Target, a peptidase S26 domain-containing protein from Actinomycetota (possibly a single domain of it): MFGFSTVVVSGNSMSPAYNQGDFLLIRSLSGQRHTFSIGQVYLVQDPNREGVKLLKRLKESRMEHGIIRYWVEGDSKESNDSRSWGWLEGDKFVGKVLLRYRKG

Starting antibody Fv: VH: QVQLVQSGAEVKKPGSSVKVSCKASGGTSNNYFIHWVRQAPGQGLEWMGIIHIKYGSAYYNQRFKGRVTITADESTSTAYMELSSLRSEDTAVYYCARLGLGPRAVSLEDVWGQGTLVTVSS VL: DIVMTQTPLSLSVTPGQPASISCRSSQSLELSDDASNLHWYLQKPGQSPQLLIYEGSNRFSGVPDRFSGSGSGTDFTLKISRVEAEDVGVYYCMQLDETPFTFGQGTKLEIK

The site combined a hydrophobic patch on the target's strands (Phe4, Leu25, Leu98, Leu99 and Tyr101) with the basic residues Arg27 and Lys96. It also took in the target's N-terminus and the loop carrying Arg33, His34 and Thr35. In the starting design, the heavy chain covered most of the hydrophobic patch and the light chain faced Arg27 and Lys96.

Structures and outcomes alike were computed, not measured, so every statement about binding is a prediction from a modelled interface. Each design was built from and compared with the best one so far, called the reference, which was initially the starting Fv. Residues are numbered sequentially along each chain.

## Design 1: heavy-chain Tyr59Lys

Heavy-chain Tyr59Lys, in CDR-H2, left predicted binding about the same and was not kept. The tyrosine had rested against target Leu99, and the lysine did too, probably because its long aliphatic stem could stand in for the ring. Hydrogen bonds appeared elsewhere, to target Arg100 and His34, without a net benefit.

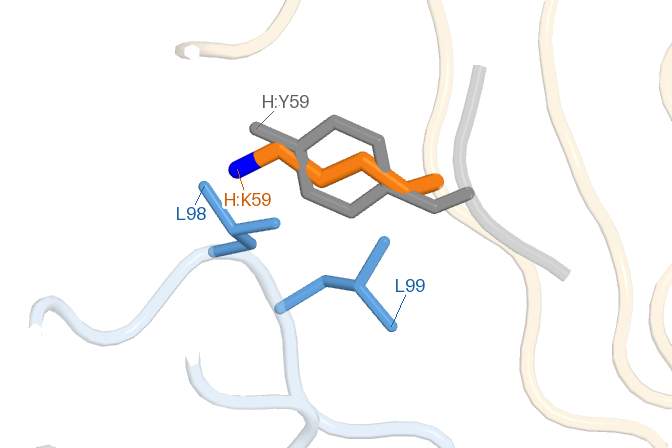
Heavy-chain Tyr59Lys, with the old side chain in gray, the new one in orange, and target Leu98 and Leu99 in blue. In every panel, a dashed line is a polar contact in that particular model; the text follows the consensus of the predictions, so the two can differ.

## Design 2: light-chain Glu98Asp

The predicted effect of light-chain Glu98Asp, in CDR-L3, was neutral, and the reference stood. Both acids formed a salt bridge with target Lys96, and the aspartate also lay close against it. The charge pair appeared to tolerate a side chain one carbon shorter.

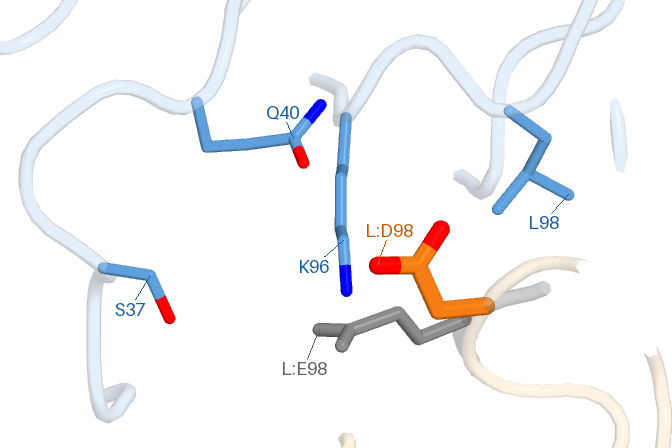
Light-chain Glu98Asp with target Ser37, Gln40, Lys96 and Leu98.

## Design 3: heavy-chain Leu108Glu and light-chain Glu98Trp

Heavy-chain Leu108Glu in CDR-H3 and light-chain Glu98Trp in CDR-L3 together gave a large predicted loss and were dropped. The leucine had contacted target Phe2, and Glu98 had paired with target Lys96. The edited Fv could not be placed reliably on the target. Putting a charge beside a phenyl ring and replacing a salt-bridging acid with a bulky indole could each have been costly, but their effects were not separated.

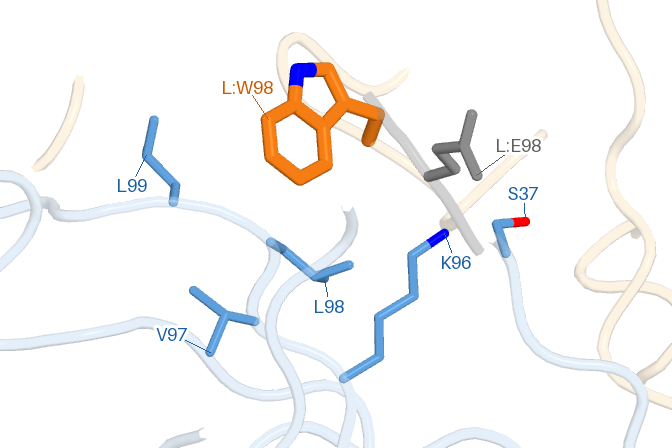
Light-chain Glu98Trp with target Lys96, Val97, Leu98 and Leu99.

## Design 4: heavy-chain Ser57Gly

With heavy-chain Ser57Gly in CDR-H2, the Fv was predicted to bind more tightly, and it became the reference. The serine had touched target Tyr101 and hydrogen-bonded to its backbone, whereas the glycine only grazed that residue. Elsewhere, light-chain Glu30 gained a hydrogen bond to target Thr35. The local contacts did not explain the gain, though glycine's small size and backbone freedom may have let the loop settle better.

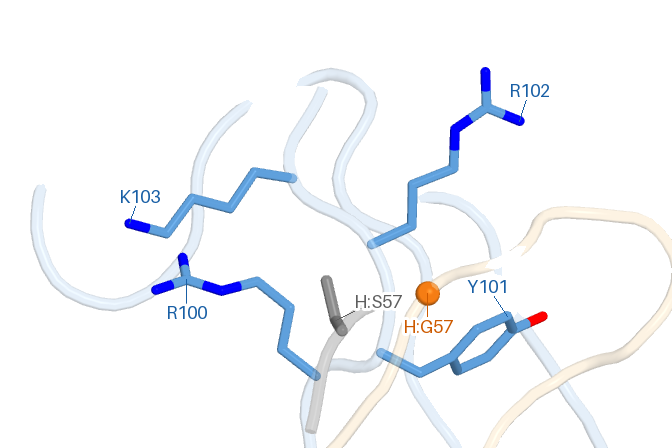
Heavy-chain Ser57Gly beside target Arg100, Tyr101, Arg102 and Lys103.

## Design 5: heavy-chain Phe33Trp

Heavy-chain Phe33Trp, in CDR-H1, had a strongly negative predicted effect and was discarded. The phenylalanine had nestled among target Thr6, Leu25 and Tyr101. No dependable model of the complex emerged with tryptophan, which suggested that the larger ring did not fit the space between those residues.

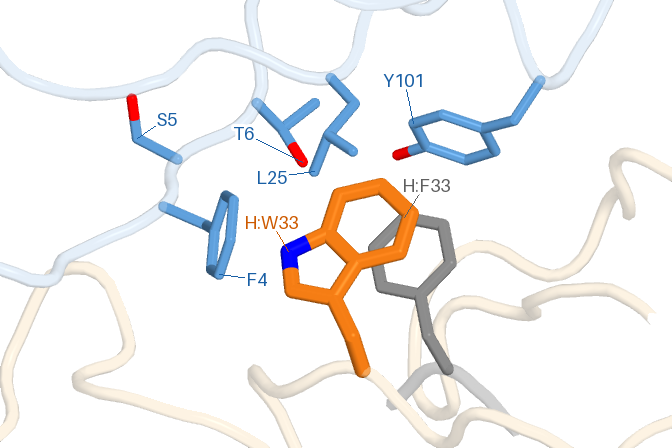
Heavy-chain Phe33Trp with target Phe4, Thr6, Leu25 and Tyr101.

## Design 6: heavy-chain Gly57Ala and light-chain Ser28Asp

Combining heavy-chain Gly57Ala in CDR-H2 with light-chain Ser28Asp in CDR-L1 produced a predicted loss, so neither was kept. Alanine restored closer contact with target Tyr101. Light-chain Ser28 had lain against target Thr35, while the aspartate only brushed target Arg33 and Thr35. The result was consistent with a preference for glycine at heavy-chain position 57, but either edit could have been responsible.

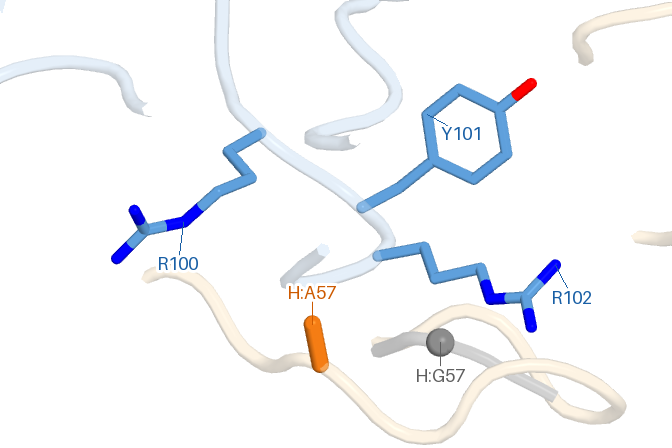
Heavy-chain Gly57Ala beside target Arg100, Tyr101 and Arg102.

## Design 7: heavy-chain Ala58Val and light-chain Asp97Gly

The design carrying heavy-chain Ala58Val in CDR-H2 and light-chain Asp97Gly in CDR-L3 was predicted to bind more weakly and was set aside. The alanine had lightly touched target Tyr101, and the valine made no consistent contact. The aspartate had held target Lys96 through a salt bridge and a backbone hydrogen bond, while glycine merely skimmed target Arg27, Lys96 and Leu98.

Light-chain Glu55 also lost its salt bridge to target Arg27, and light-chain Glu30 its hydrogen bond to target Thr35. The missing polar interactions were a plausible cause, although neither edit was tried alone.

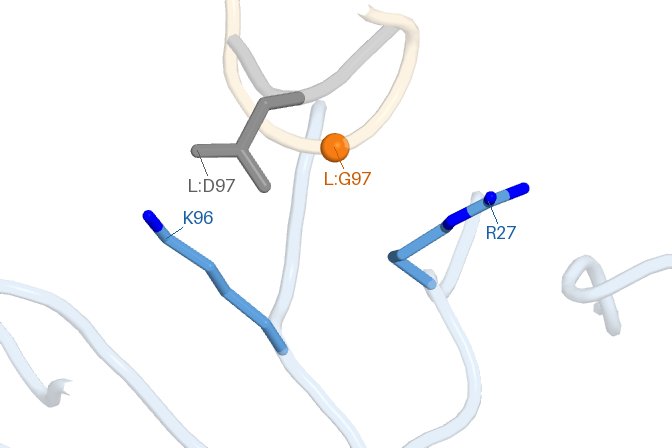
Light-chain Asp97Gly with target Arg27 and Lys96.

## Design 8: light-chain Leu31Asp

For light-chain Leu31Asp, in CDR-L1, the predicted effect was negative, and the leucine stayed. Both residues lay against target Arg27, and the aspartate added a salt bridge to it. However, light-chain Glu30 lost its hydrogen bond to target Thr35. The new charge pair may not have repaid that loss, the smaller nonpolar surface and the cost of stripping water from a carboxylate.

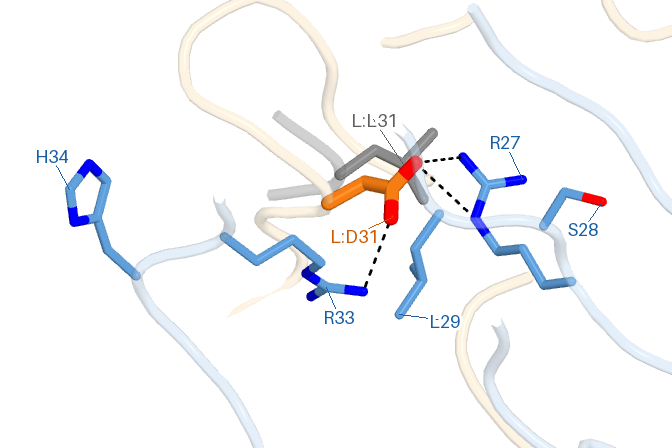
Light-chain Leu31Asp with target Arg27, Leu29, Arg33 and His34.

## Design 9: light-chain Asn37Trp

Light-chain Asn37Trp, in CDR-L1, brought a predicted loss and was not carried forward. The asparagine had scarcely reached target Arg27, whereas the tryptophan pressed against both Arg27 and Leu29. Meanwhile light-chain Leu31 lost its contact with target Arg27, and light-chain Glu30 its hydrogen bond to target Thr35. The indole seemed to make its contacts at the expense of its neighbours.

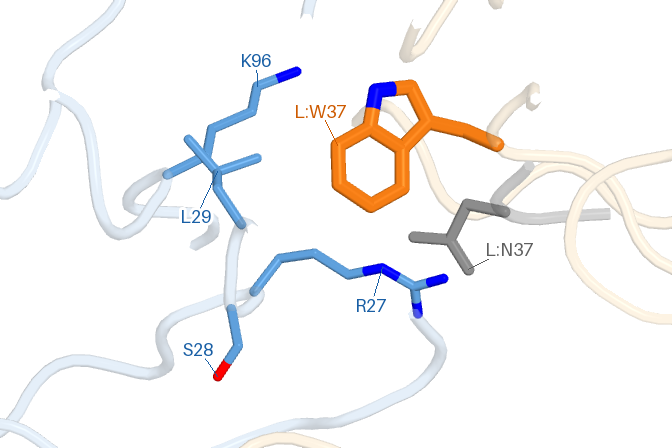
Light-chain Asn37Trp with target Arg27, Ser28, Leu29 and Lys96.

## Design 10: light-chain Asn37Asp

Light-chain Asn37Asp, at the same position, brought a predicted gain and joined heavy-chain Gly57 in the reference. A marginal contact with target Arg27 became a salt bridge. Aspartate is nearly the size of asparagine, so it probably supplied a complementary charge without the crowding of tryptophan. Light-chain Glu30 also gained contact with target His34 and a hydrogen bond to the backbone of target Thr35. Heavy-chain Tyr55 traded its packing against target Tyr101 and Arg102 for a backbone hydrogen bond to Arg102.

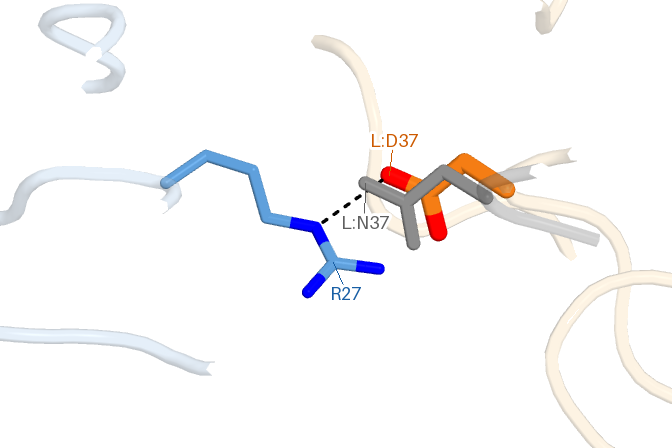
Light-chain Asn37Asp beside target Arg27.

## Design 11: heavy-chain Tyr59Ile

With heavy-chain Tyr59Ile in CDR-H2, the Fv was predicted to bind far more weakly, and the edit was dropped. Isoleucine kept the contact with target Leu99 and added one with Tyr101, but the Fv shifted on the target. Heavy-chain Ala58 lost its backbone-to-backbone hydrogen bond with target Tyr101, and light-chain Glu30 lost its hold on target His34. Since lysine had been tolerated here in an earlier background, isoleucine's branching next to the backbone was a likelier cause than the missing ring.

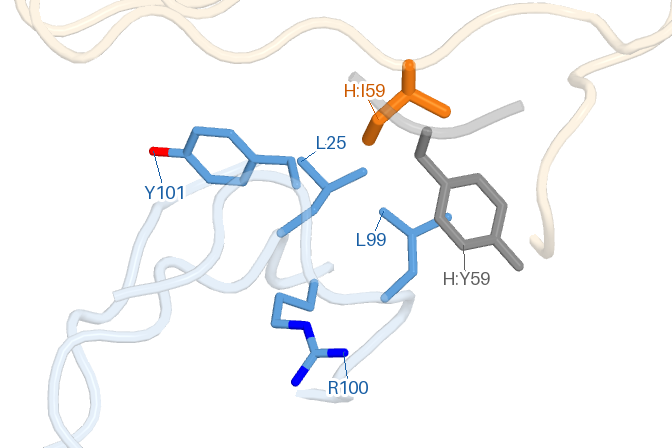
Heavy-chain Tyr59Ile with target Leu25, Leu99, Arg100 and Tyr101.

## Design 12: heavy-chain Ile50Trp

Heavy-chain Ile50Trp, in CDR-H2, led to a large predicted loss and left the reference unchanged. The isoleucine had made only glancing contact with target Leu25 and Leu99. With tryptophan the binding geometry was too uncertain to interpret, so any gap there was probably too small for an indole.

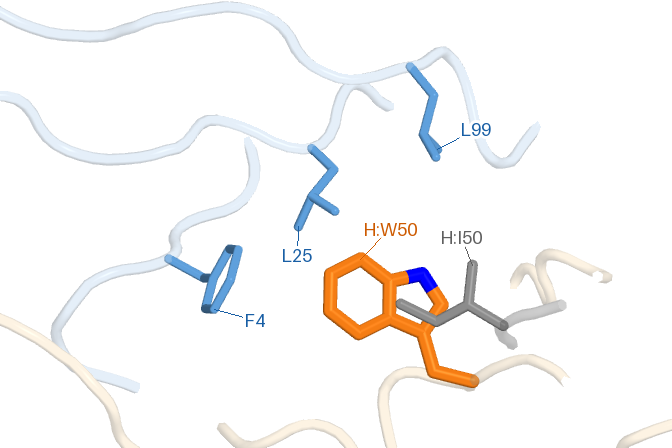
Heavy-chain Ile50Trp with target Phe4, Leu25 and Leu99.

## Design 13: heavy-chain Pro103Glu

Heavy-chain Pro103Glu, in CDR-H3, made no appreciable difference to predicted binding and was not adopted. Proline and glutamate each only brushed target Phe4 and Thr6. Such loose contact may explain why two very different side chains were interchangeable.

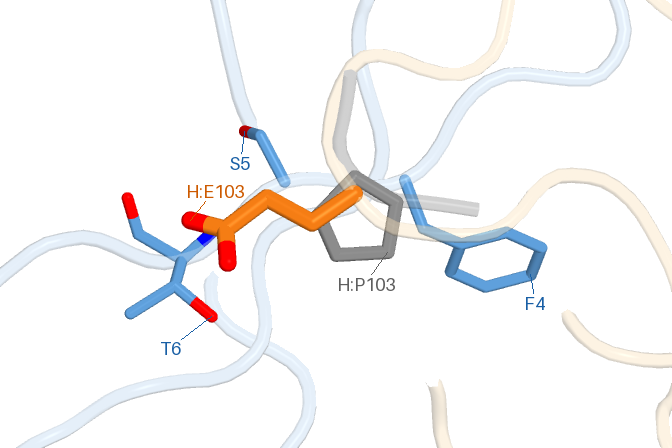
Heavy-chain Pro103Glu beside target Phe4, Ser5 and Thr6.

## Design 14: light-chain Glu30Val

The predicted effect of light-chain Glu30Val, in CDR-L1, was negative, so the glutamate remained. It had lain along target Arg33 and His34, hydrogen-bonding to the backbone of His34 and Thr35 and to the Thr35 side chain. Valine, short and nonpolar, kept only faint contact with Arg33 and His34. The lost hydrogen bonds were the likely cause, though light-chain Leu31, Ser32 and Ala35 also lost contact with target Phe2.

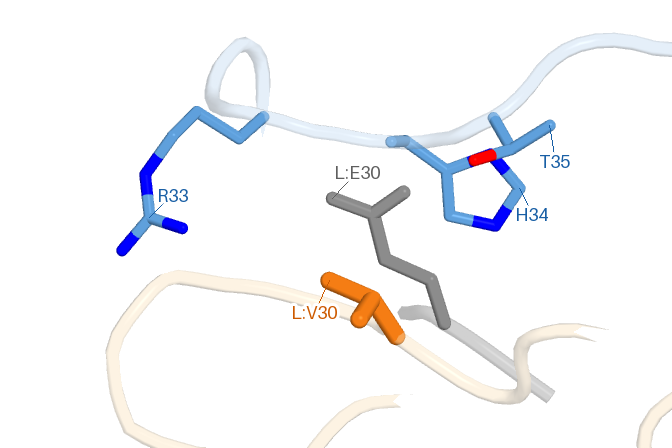
Light-chain Glu30Val with target Arg33, His34 and Thr35.

## Design 15: heavy-chain Tyr55Ser and Arg104Tyr

Carrying heavy-chain Tyr55Ser in CDR-H2 and heavy-chain Arg104Tyr in CDR-H3, this design was predicted to bind more tightly and became the reference. Tyr55 had contacted target Phe23 and made a backbone hydrogen bond to target Arg102, while the serine only grazed target Tyr101 and Arg102. Neither residue at position 104 touched the target consistently. Heavy-chain Phe33 gained contact with target Thr6, but the contacts offered no clear explanation, and neither edit could be credited alone.

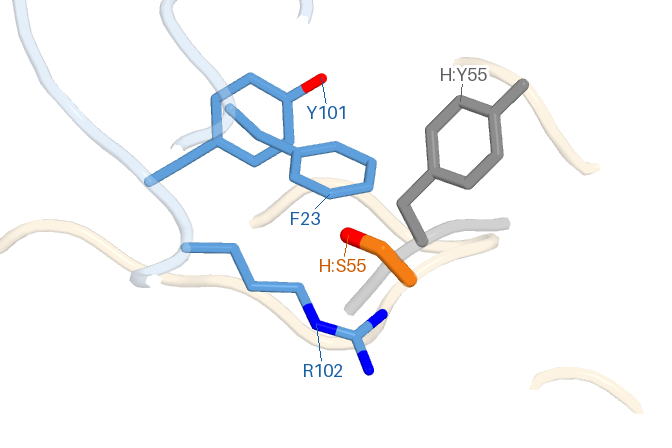
Heavy-chain Tyr55Ser with target Phe23, Tyr101 and Arg102.

## Design 16: heavy-chain Ile50Phe

Heavy-chain Ile50Phe, in CDR-H2, was strongly negative in its predicted effect and was rejected. The phenylalanine sat against target Leu25 and Leu99, which the isoleucine had hardly reached. Taken with the tryptophan result, this suggested that an aromatic ring here crowded the interface even when it added hydrophobic contact.

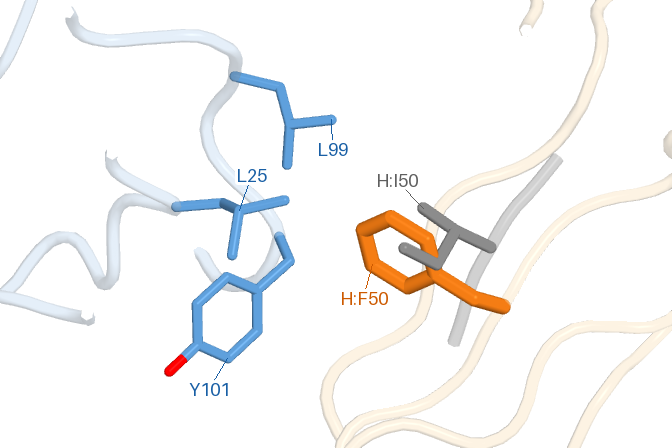
Heavy-chain Ile50Phe with target Leu25, Leu99 and Tyr101.

## Design 17: heavy-chain Leu101Pro

After heavy-chain Leu101Pro, in CDR-H3, predicted binding was essentially unchanged, and the reference kept its leucine. That residue had formed a backbone-to-backbone hydrogen bond with target Phe4. Proline, which has no backbone amide hydrogen, touched Phe4 only lightly. A new contact between heavy-chain Pro103 and target Leu25 may have compensated.

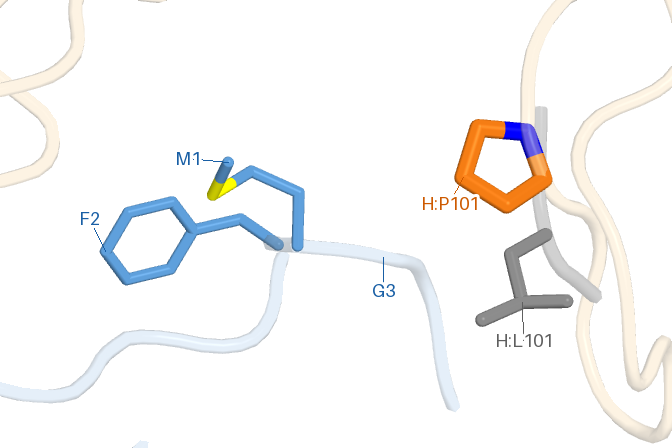
Heavy-chain Leu101Pro with target Met1, Phe2 and Gly3.

## The final design

Design 15 ranked best overall. It carried heavy-chain Tyr55Ser, Ser57Gly and Arg104Tyr with light-chain Asn37Asp. It was predicted to bind far more tightly than the starting Fv, and its interface was modelled with confidence.

Final sequence: VH: QVQLVQSGAEVKKPGSSVKVSCKASGGTSNNYFIHWVRQAPGQGLEWMGIIHIKSGGAYYNQRFKGRVTITADESTSTAYMELSSLRSEDTAVYYCARLGLGPYAVSLEDVWGQGTLVTVSS VL: DIVMTQTPLSLSVTPGQPASISCRSSQSLELSDDASDLHWYLQKPGQSPQLLIYEGSNRFSGVPDRFSGSGSGTDFTLKISRVEAEDVGVYYCMQLDETPFTFGQGTKLEIK

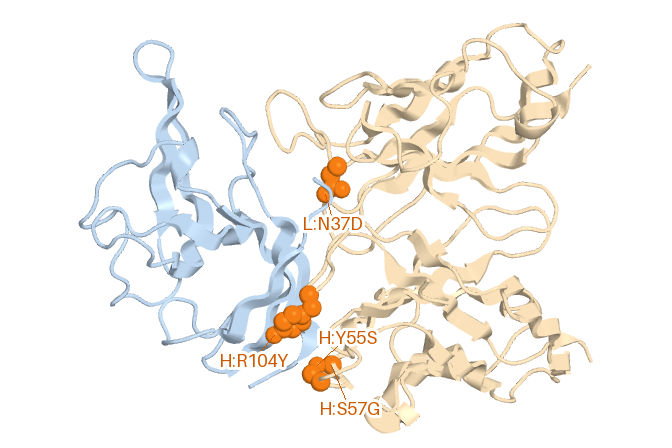
The whole final complex, with the target in pale blue, the binder in pale orange and the side chains that differ from the start as orange spheres.

## What this target wants from a binder

On the light-chain side, the predictions favored well-placed acids. Asp37 and Glu55 paired with target Arg27, Asp97 paired with target Lys96, and Glu30 hydrogen-bonded to target Thr35. Either acid served at light-chain position 98. Charge did not help everywhere, since leucine was preferred to aspartate at light-chain position 31. Light-chain Leu96, Thr99 and Phe101 covered target Phe4, Leu99 and Leu98, respectively, while light-chain Tyr54 and Glu55 met the target's N-terminus.

On the heavy-chain side, the predictions favored a close fit to the hydrophobic strands without extra bulk: Phe33 against target Thr6, Leu25 and Tyr101, His52 against target Tyr101, and tyrosine or lysine at position 59 against target Leu99. Isoleucine was preferred at position 50 and glycine at 57, while Ser55 and Tyr104 were supported only as a pair. Heavy-chain Ala58 and Leu101 made backbone hydrogen bonds to target Tyr101 and Phe4, although the latter bond appeared replaceable.

The predictions disfavored tryptophan at heavy-chain 33 or light-chain 37, aromatic rings at heavy-chain 50, isoleucine at heavy-chain 59 and valine at light-chain 30. Several edits that added a local contact still gave a predicted loss, often alongside the disappearance of hydrogen bonds elsewhere in the interface.